# Nanobody variants against a nucleoside phosphorylase

The starting design was a 123-residue nanobody modelled against the pyrimidine/purine nucleoside phosphorylase of Shewanella amazonensis, on a site made mostly of strands. All structures, and all gains, losses and ties in binding, were computed rather than measured.

Target sequence: MKVLENVNVALKANVYFDGKVTSRAIYVGGQKQTIGVVLPGEYEFSTTQPEQMQVTSGSFEVLLPGESQWQTFAEGSTFNLDADVSFSIRATDVAEYLCSYL

Starting design: QVQLVESGGGMVQPGGSLRLSCAASGFAMGEHLMHWVRRAPGKGPEWVSTISRAGEDTYYADSVKGRFTISRDNAKNTLYLQMNSLKPEDTALYYCAKLEIPLENSDLRPAYWGQGTQVTVSS

Structure prediction before any mutation:
């Protein structure tokens, strides 16, 4: 299990869809990142800037922007997202992510 | 270009039923998850229900579980909400929406939304 050290944590999380997704800002070396917890279900996410998503627990099925086939990302894998895109995520079990801004 | 138009609202007594419809134009609804959201007088928006692209998976807020059923007809580009056992606290403006979770941890983003249809539940 990976541990981020010496981080500041925003005390308020965002809670979406009655708690099916929650996320929280953290600051690593002064740079904002986001950690999230996703309960089983399907969701759409979006970006306003280039971002990298890392799967930190469980796995996600992901339908990347412009693609027609779902792709599985297991714990430890990453994928990048351009600014101003949307994409879909499906979880069959609880899964978690770390989003870094590029 | 993109338009969502809700209909089917009205005034009903407690325990009654209503069926809402949402017609989409300017995009293919079947490519996206779709949602119902409501806004009660003096309150912020409240998520009500979500349906997956193919309609196989549905999700509900605890306050409406067992009473509301979301469905879709992708060939007609239309979303539905069957509301049964209505209560006074269901009184709200109901709108359909395409909602996105921002990865930057900000407020839920309504990419598309309609103007809503009023549901009023009172004796």
């Amino acid at each position: 299990m990976k541990v981020l050290e010496n981080v500041n944590v925003a005390l308020k999380a965002n809670v979406y869809f009655d708690g099916k997704v929650t996320s929280r800002a953290i600051y690593v070396g002064g740079q904002k990142q986001t950690i999230g917890v996703v309960l089983p279900g399907e969701y759409e996410f979006s970006t306003t800037q280039p971002e990298q998503m890392q799967v930190t627990s469980g796995s996600f099925e992901v339908l990347l922007p412009g693609e027609s086939q779902w792709q599985t990302f297991a714990e430890g894998s990453t994928f990048n997202l351009d600014a101003d895109v949307s994409f879909s995520i499906r979880a069959t079990d609880v899964a978690e992510y770390l989003c870094s801004y590029l | 270009q993109v338009q969502l138009v809700e209909s089917g609202g009205g005034m009903v007594q407690p325990g009654g039923s209503l069926r809402l419809s949402c017609a989409a134009s300017g995009f293919a609804m079947g490519e996206h998850l779709m949602h119902w959201v409501r806004r009660a007088p003096g309150k912020g928006p409240e998520w009500v229900s979500t349906i997956s692209r193919a309609g196989e998976d549905t999700y509900y807020a605890d306050s409406v579980k067992g009473r509301f059923t979301i469905s879709r007809d992708n060939a007609k580009n239309t979303l539905y909400l069957q509301m049964n056992s209505l209560k006074p606290e269901d009184t709200a403006l109901y709108y359909c929406a395409k909602l996105e979770i921002p990865l930057e941890n900000s407020d839920l983003r309504p990419a598309y939304w309609g103007q809503g249809t009023q549901v009023t539940v009172s004796s």

Numbering is sequential along each chain and follows no antibody scheme. Residues belong to the binder unless identified as the target's.

CDR3 ran alongside target Glu44 and Ser46, forming backbone hydrogen bonds and placing Ile101 and Leu103 among aromatic side chains. CDR1 and CDR2 faced target Glu42 and Glu44, while His35 and framework Trp47 met target Phe17. Each design was built from and compared with the best so far, called the template.

## CDR3 and the acidic strand

With L33F in CDR1 and E100L and N105D in CDR3, the binder's predicted hold on the target loosened greatly. Asn105 had hydrogen-bonded to target Asn14 and Ser23, whereas aspartate only grazed the former. Leu100 lost the hydrogen bond to target Ser46, Phe33 reached target Phe17, and the binder shifted. No single substitution could be blamed.

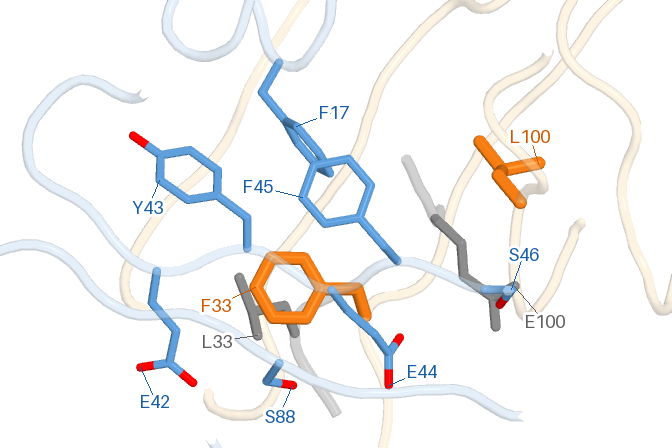
L33F and E100L near target Phe17, Glu44 and Ser46, with old side chains gray, new ones orange and target residues blue. Dashes in these pictures mark polar contacts in a single prediction; the discussion ignores those that don't recur across predictions.

In simulations of the complex, the CDR3 variant R109Y was predicted to bind about as favorably as the template. Arginine had hydrogen-bonded to target Ser46, which tyrosine scarcely reached, so that bond seemed dispensable.

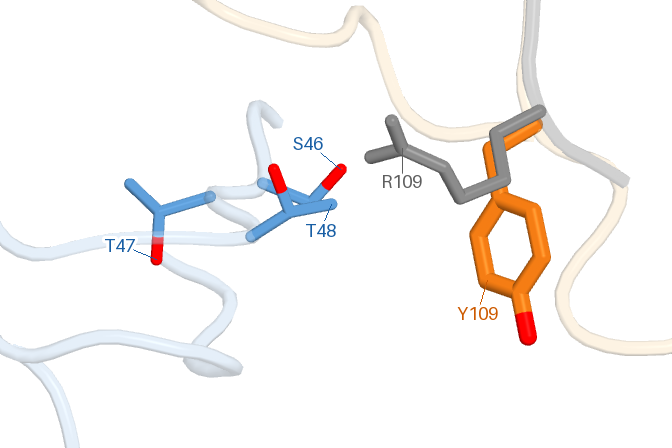
R109Y beside target Ser46, Thr47 and Thr48.

R53N, in CDR2, appeared to have no appreciable effect on predicted binding. Arg53 had formed salt bridges with target Glu42 and Glu44 and a hydrogen bond with target Ser88. Asparagine kept none of these, suggesting that the charge pairs contributed little overall, as is common where water competes for them.

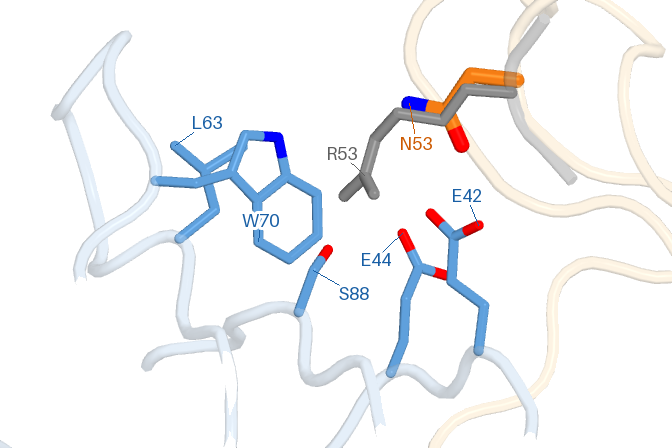
R53N with target Glu42, Glu44 and Ser88.

The CDR3 variant E104W, set against the template, was predicted to be a far weaker binder. Glu104 had hydrogen-bonded to target Thr48 and rested against target Tyr101. With tryptophan, the binder could not be placed reliably. The bulky ring may not have fitted this largely polar site.

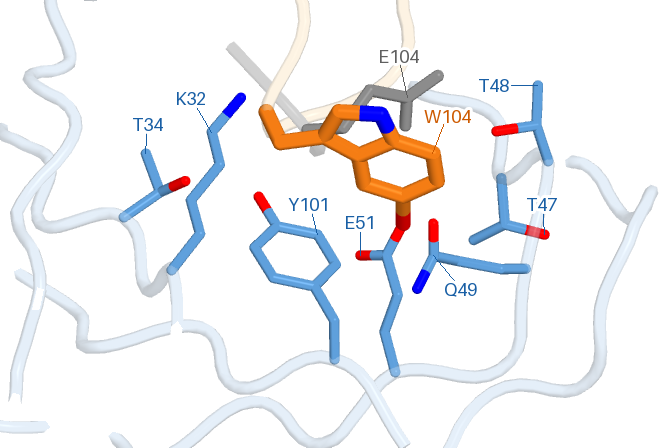
E104W with target Lys32, Thr48, Glu51 and Tyr101.

For M29F in CDR1 with E104D and R109Y in CDR3, computed binding was flat. Position 29 made no lasting contact either way. Asp104 hydrogen-bonded to target Tyr101 in place of target Thr48 but remained near the like charge of target Glu51, while Tyr109 lay against target Tyr16. The shorter acid was tolerated in this combination.

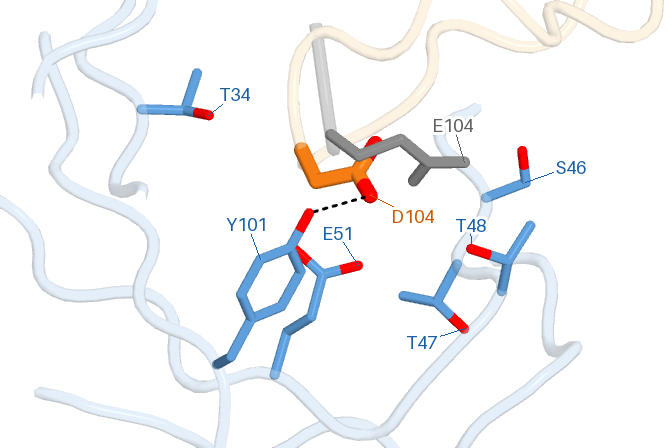
E104D among target Thr34, Thr48, Glu51 and Tyr101.

The predicted effect of L99I, S106W and L108F, all in CDR3, was neutral. Trp106 kept the backbone hydrogen bond to target Tyr16 and added packing against target Asn14, Tyr16 and Ala25. Positions 99 and 108 both lost contact with target Phe17, so gains and losses may have cancelled.

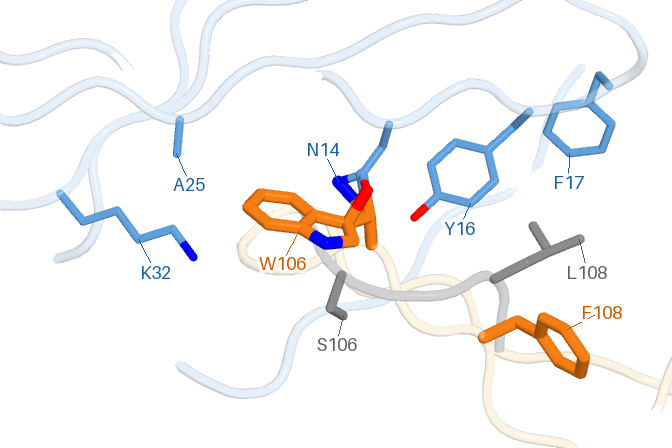
S106W and L108F near target Asn14, Tyr16, Phe17 and Ala25.

## The aromatic surface and its borders

With L103N in CDR3, the modelled grip on the target loosened sharply. Leu103 had sat in a mostly hydrophobic pocket that included target Phe45, Phe87, Tyr97 and Cys99. Asparagine kept the backbone pairing with target Ser46 and hydrogen-bonded to target Glu51, but left those aromatic rings. Its polar contacts apparently could not replace the burial of leucine.

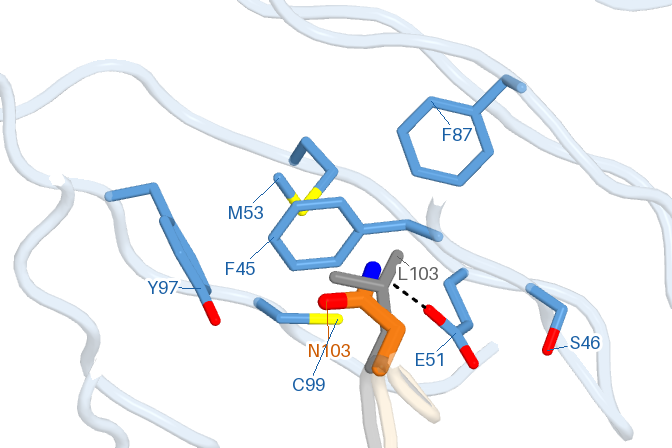
L103N among target Phe45, Glu51, Phe87, Tyr97 and Cys99.

In simulations of the CDR2 variant R53A, predicted binding was probably less favorable than the template's. Alanine lost the bonds to target Glu42, Glu44 and Ser88. Because asparagine had lost them without penalty, those bonds alone did not explain the result.

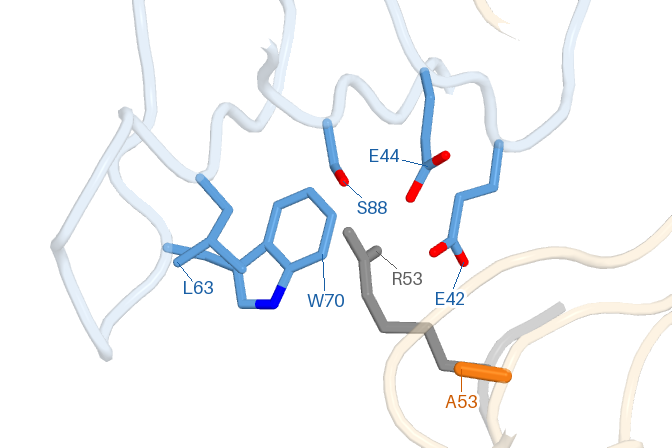
R53A with target Glu42, Glu44 and Ser88.

H35V, in CDR1, appeared to impair predicted binding severely. His35 had rested against target Phe17, whereas valine made no lasting contact. The binder shifted, and Trp47 also lost that ring. Histidine may have helped to seat the binder in a way that the smaller, branched valine could not.

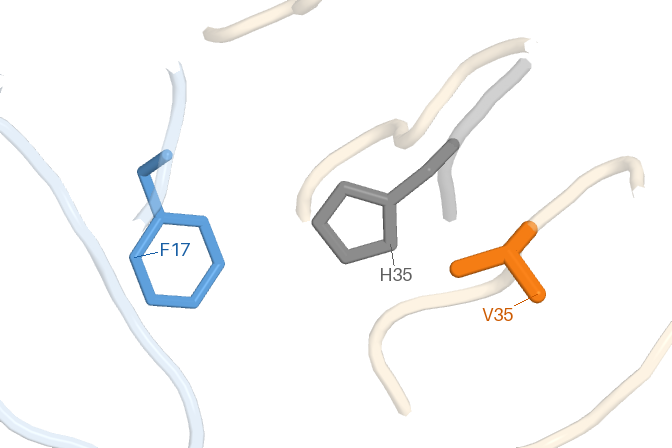
H35V beside target Phe17.

Set against the template, the CDR3 variant I101K was expected to be a much weaker binder. Ile101 had nestled among target Tyr16, Phe17, Val21, Tyr43 and Phe45, and the lysine variant gave no dependable binding arrangement. The cost of burying a charge among these hydrophobic residues was a likely cause.

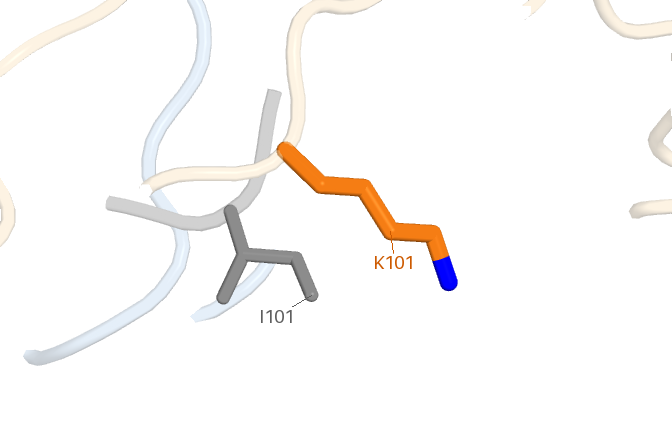
I101K, with the template overlaid on the variant's pose.

## Around target Glu42 and Glu44

For K98T, at the base of CDR3, predicted binding stayed level. Threonine gave up the salt bridge to target Glu44, while Glu100 gained a hydrogen bond to target Ser86. The bridge was presumably either worth little or compensated. The starting design was still the template.

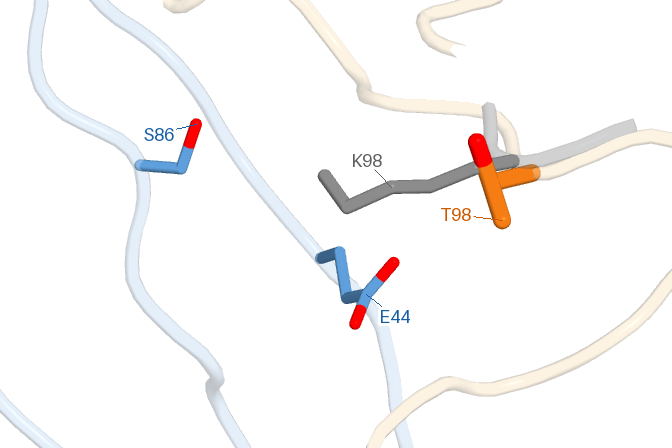
K98T near target Glu44 and Ser86.

The effect of D57F, in CDR2, on computed binding was positive, and this design became the template. Asp57 had placed a negative charge near target Glu42, whereas phenylalanine packed against target Gly41 and Glu42. Relief of repulsion and a flat ring over the glycine backbone probably both helped. The gain came even though Arg53 lost its salt bridge to target Glu42.

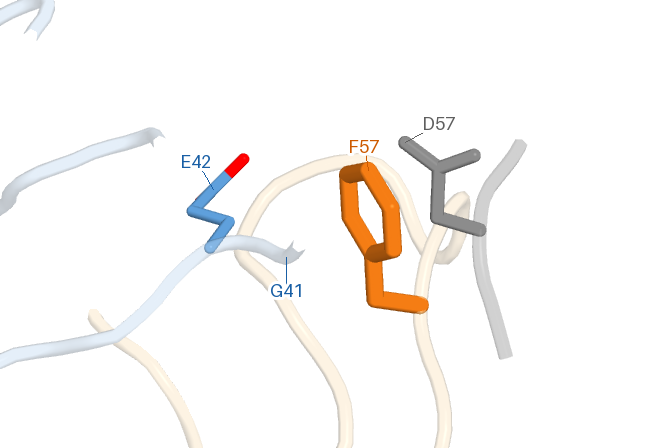
D57F beside target Gly41 and Glu42.

With H32N, R53P and S106P, one in each CDR, the predicted hold on the target loosened. Asn32 lost histidine's hydrogen bond and packing with target Glu44, and neighboring Leu33 lost contact with target Glu42 and Glu44. Both prolines kept the earlier packing, but Pro53, lacking an amide hydrogen, lost the backbone bond to target Glu42. Disruption along this strand was a plausible cause, although no substitution was isolated.

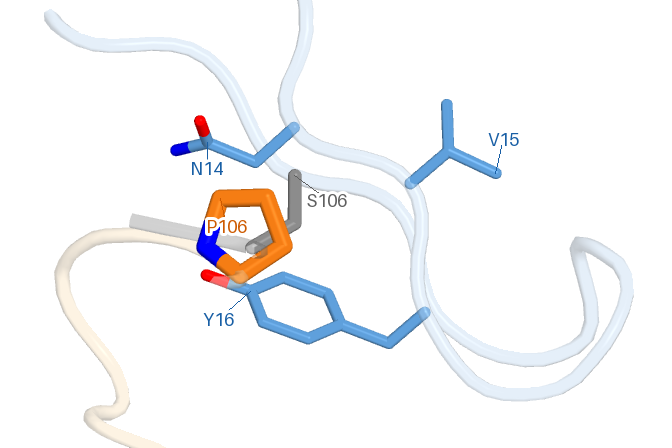
S106P with target Asn14, Val15 and Tyr16.

In simulations, the variant combining R53I and E56G in CDR2 with I101H in CDR3 was predicted to bind far less favorably than the template. Gly56 lost a salt bridge to target Arg90, and Ile53 no longer packed against target Glu42. His101 still met target Tyr16, Phe17 and Phe45, but Trp47 and Thr50 parted from target Phe17. A polar ring may have suited this site poorly, though the CDR2 changes could also have been responsible.

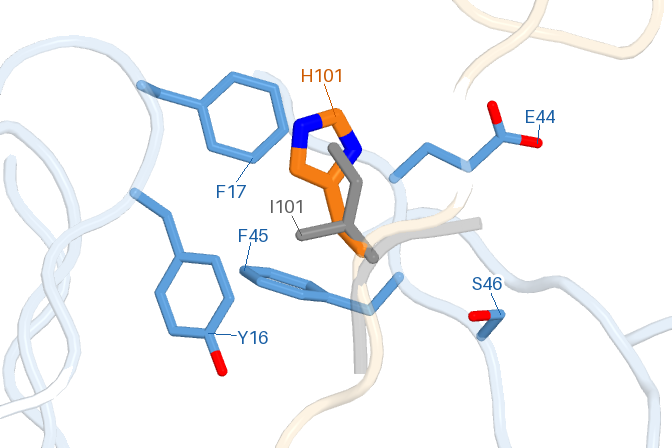
I101H among target Tyr16, Phe17 and Phe45.

S52Y and R53Q in CDR2, with N105A in CDR3, appeared to impair modelled binding greatly. Tyr52 and Gln53 both hydrogen-bonded to target Glu42, yet Leu33 lost its packing against target Glu42 and Tyr43. The backbone bond at position 105 moved from target Tyr16 to target Asn14. The new bonds seemingly did not offset the rearrangement, whose source remained unresolved.

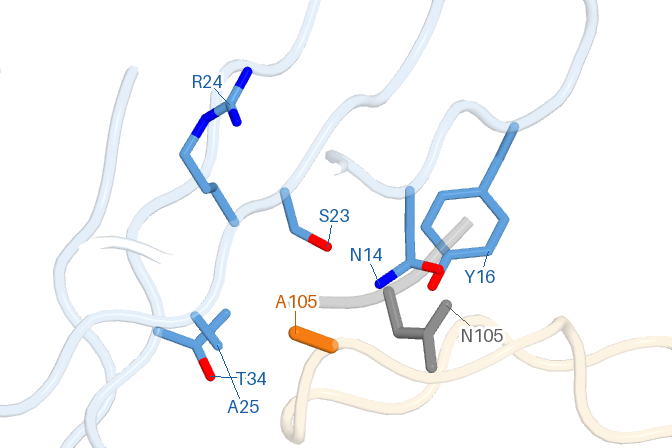
N105A near target Asn14, Tyr16, Ala25 and Thr34, with the template overlaid on the variant's pose.

## The base and tip of CDR3

The K98L variant, set against the template, was predicted to be a slightly stronger binder and was carried forward. Lys98 had hydrogen-bonded to target Ser86 in this background, whereas leucine made no persistent target contact. Ser106 gained a backbone bond to target Asn14 and Glu56 lost its bridge to target Arg90, so the contacts did not clearly explain the small gain.

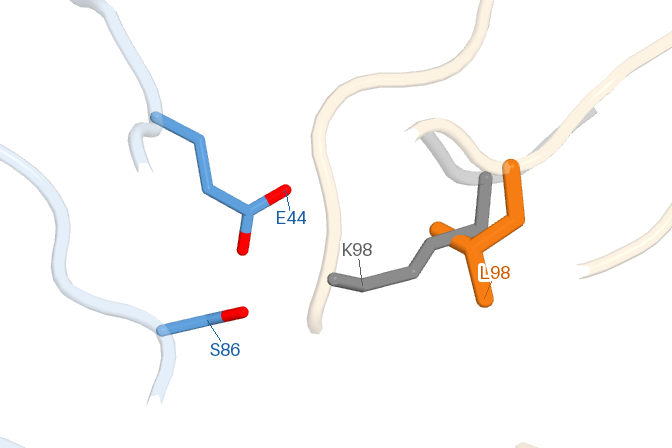
K98L near target Glu44 and Ser86.

For L33R in CDR1 with I101Y and P102T in CDR3, predicted binding was sharply down. Leu33 had covered target Glu42, Tyr43 and Glu44, Ile101 had occupied the aromatic cluster, and the Pro102 backbone had bonded to target Tyr16. The variant found no reliable placement. Replacing two aliphatic contacts with larger, more polar residues may have spoiled the fit.

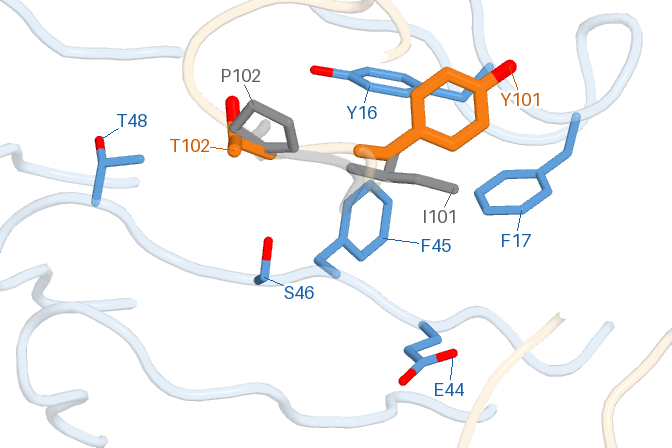
I101Y and P102T with target Tyr16, Phe17, Phe45 and Thr48.

The computed effect of P102R, E104D and S106P, all in CDR3, was positive, making this design the template. Arg102 kept the backbone bond to target Tyr16 and added packing against target Thr48. Asp104 formed a salt bridge with target Lys32 and, unlike glutamate, avoided target Glu51. Pro106 gave up hydrogen bonds to target Asn14 but kept its packing, perhaps stiffening the loop. E104D and S106P had each appeared in designs that did not improve, so the credit belonged to the combination.

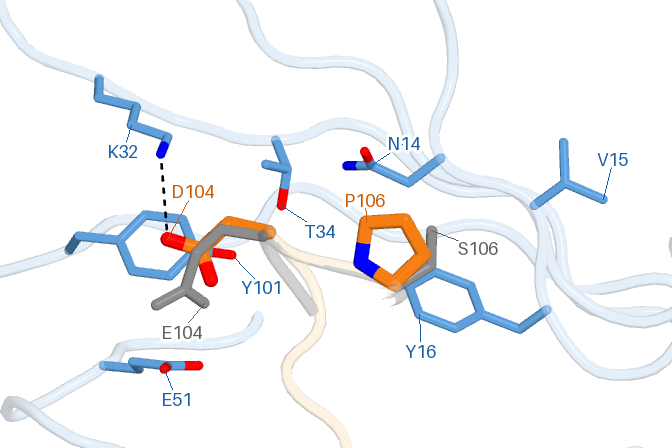
E104D and S106P with target Asn14, Tyr16, Lys32 and Tyr101.

With F57N in CDR2 and R102N and D104N in CDR3, the binder's predicted hold loosened greatly. Asn57 still touched target Gly41 but lost target Glu42, and Asn104 lost the salt bridge to target Lys32. Asn102 exchanged packing for a hydrogen bond at target Thr48. Small neutral amides apparently could not replace the ring and charges together.

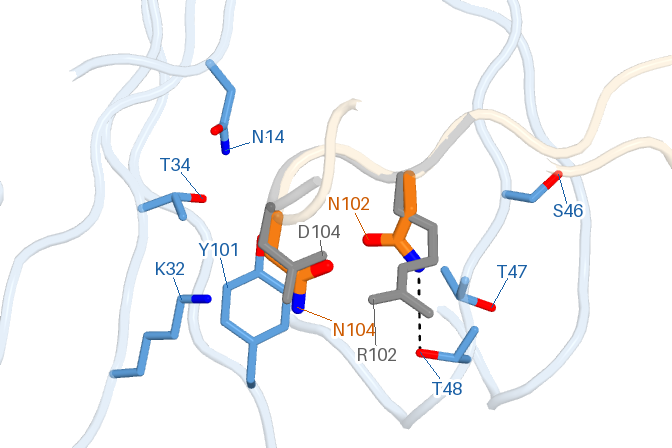
R102N and D104N near target Lys32, Thr48 and Tyr101.

## The interface as a whole

The best design carried D57F, K98L, P102R, E104D and S106P. Its interface was modelled with confidence, and it was predicted to bind far better than the starting design.

Final sequence: QVQLVESGGGMVQPGGSLRLSCAASGFAMGEHLMHWVRRAPGKGPEWVSTISRAGEFTYYADSVKGRFTISRDNAKNTLYLQMNSLKPEDTALYYCALLEIRLDNPDLRPAYWGQGTQVTVSS

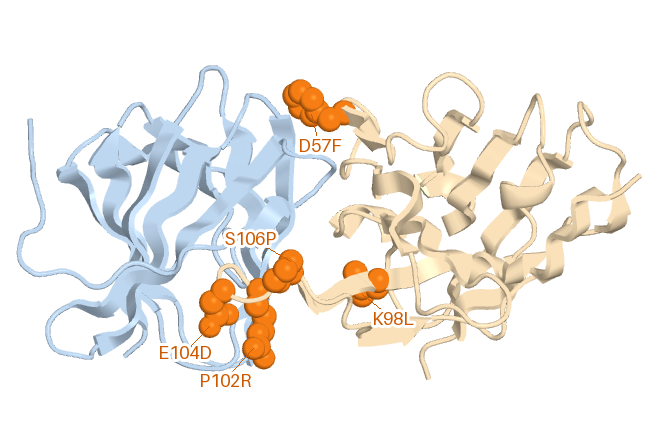
The final complex, with the target pale blue, the binder pale orange and side chains that differ from the start as orange spheres.

The predictions favored a binder that set aliphatic side chains, Ile101 and Leu103, into the aromatic surface around target Phe45 while pairing its CDR3 backbone with target Ser46. They also favored phenylalanine over an acid at position 57, facing target Gly41 and Glu42, and histidine over valine at 35, although His35 was not among the final contacts. Leucine at 98 offered a slight advantage. Evidence from combined substitutions supported keeping Leu33 and Asn105 and grouping Arg102 and Pro106 with a short acid at 104, near target Lys32.

The predictions disfavored charged or polar residues at 101 and 103 and tryptophan at 104. By contrast, the starting salt bridges of Arg53 and Lys98 and the hydrogen bond of Arg109 could be given up separately at little predicted cost. Overall, the models rewarded well-fitted hydrophobic packing more consistently than additional polar bonds.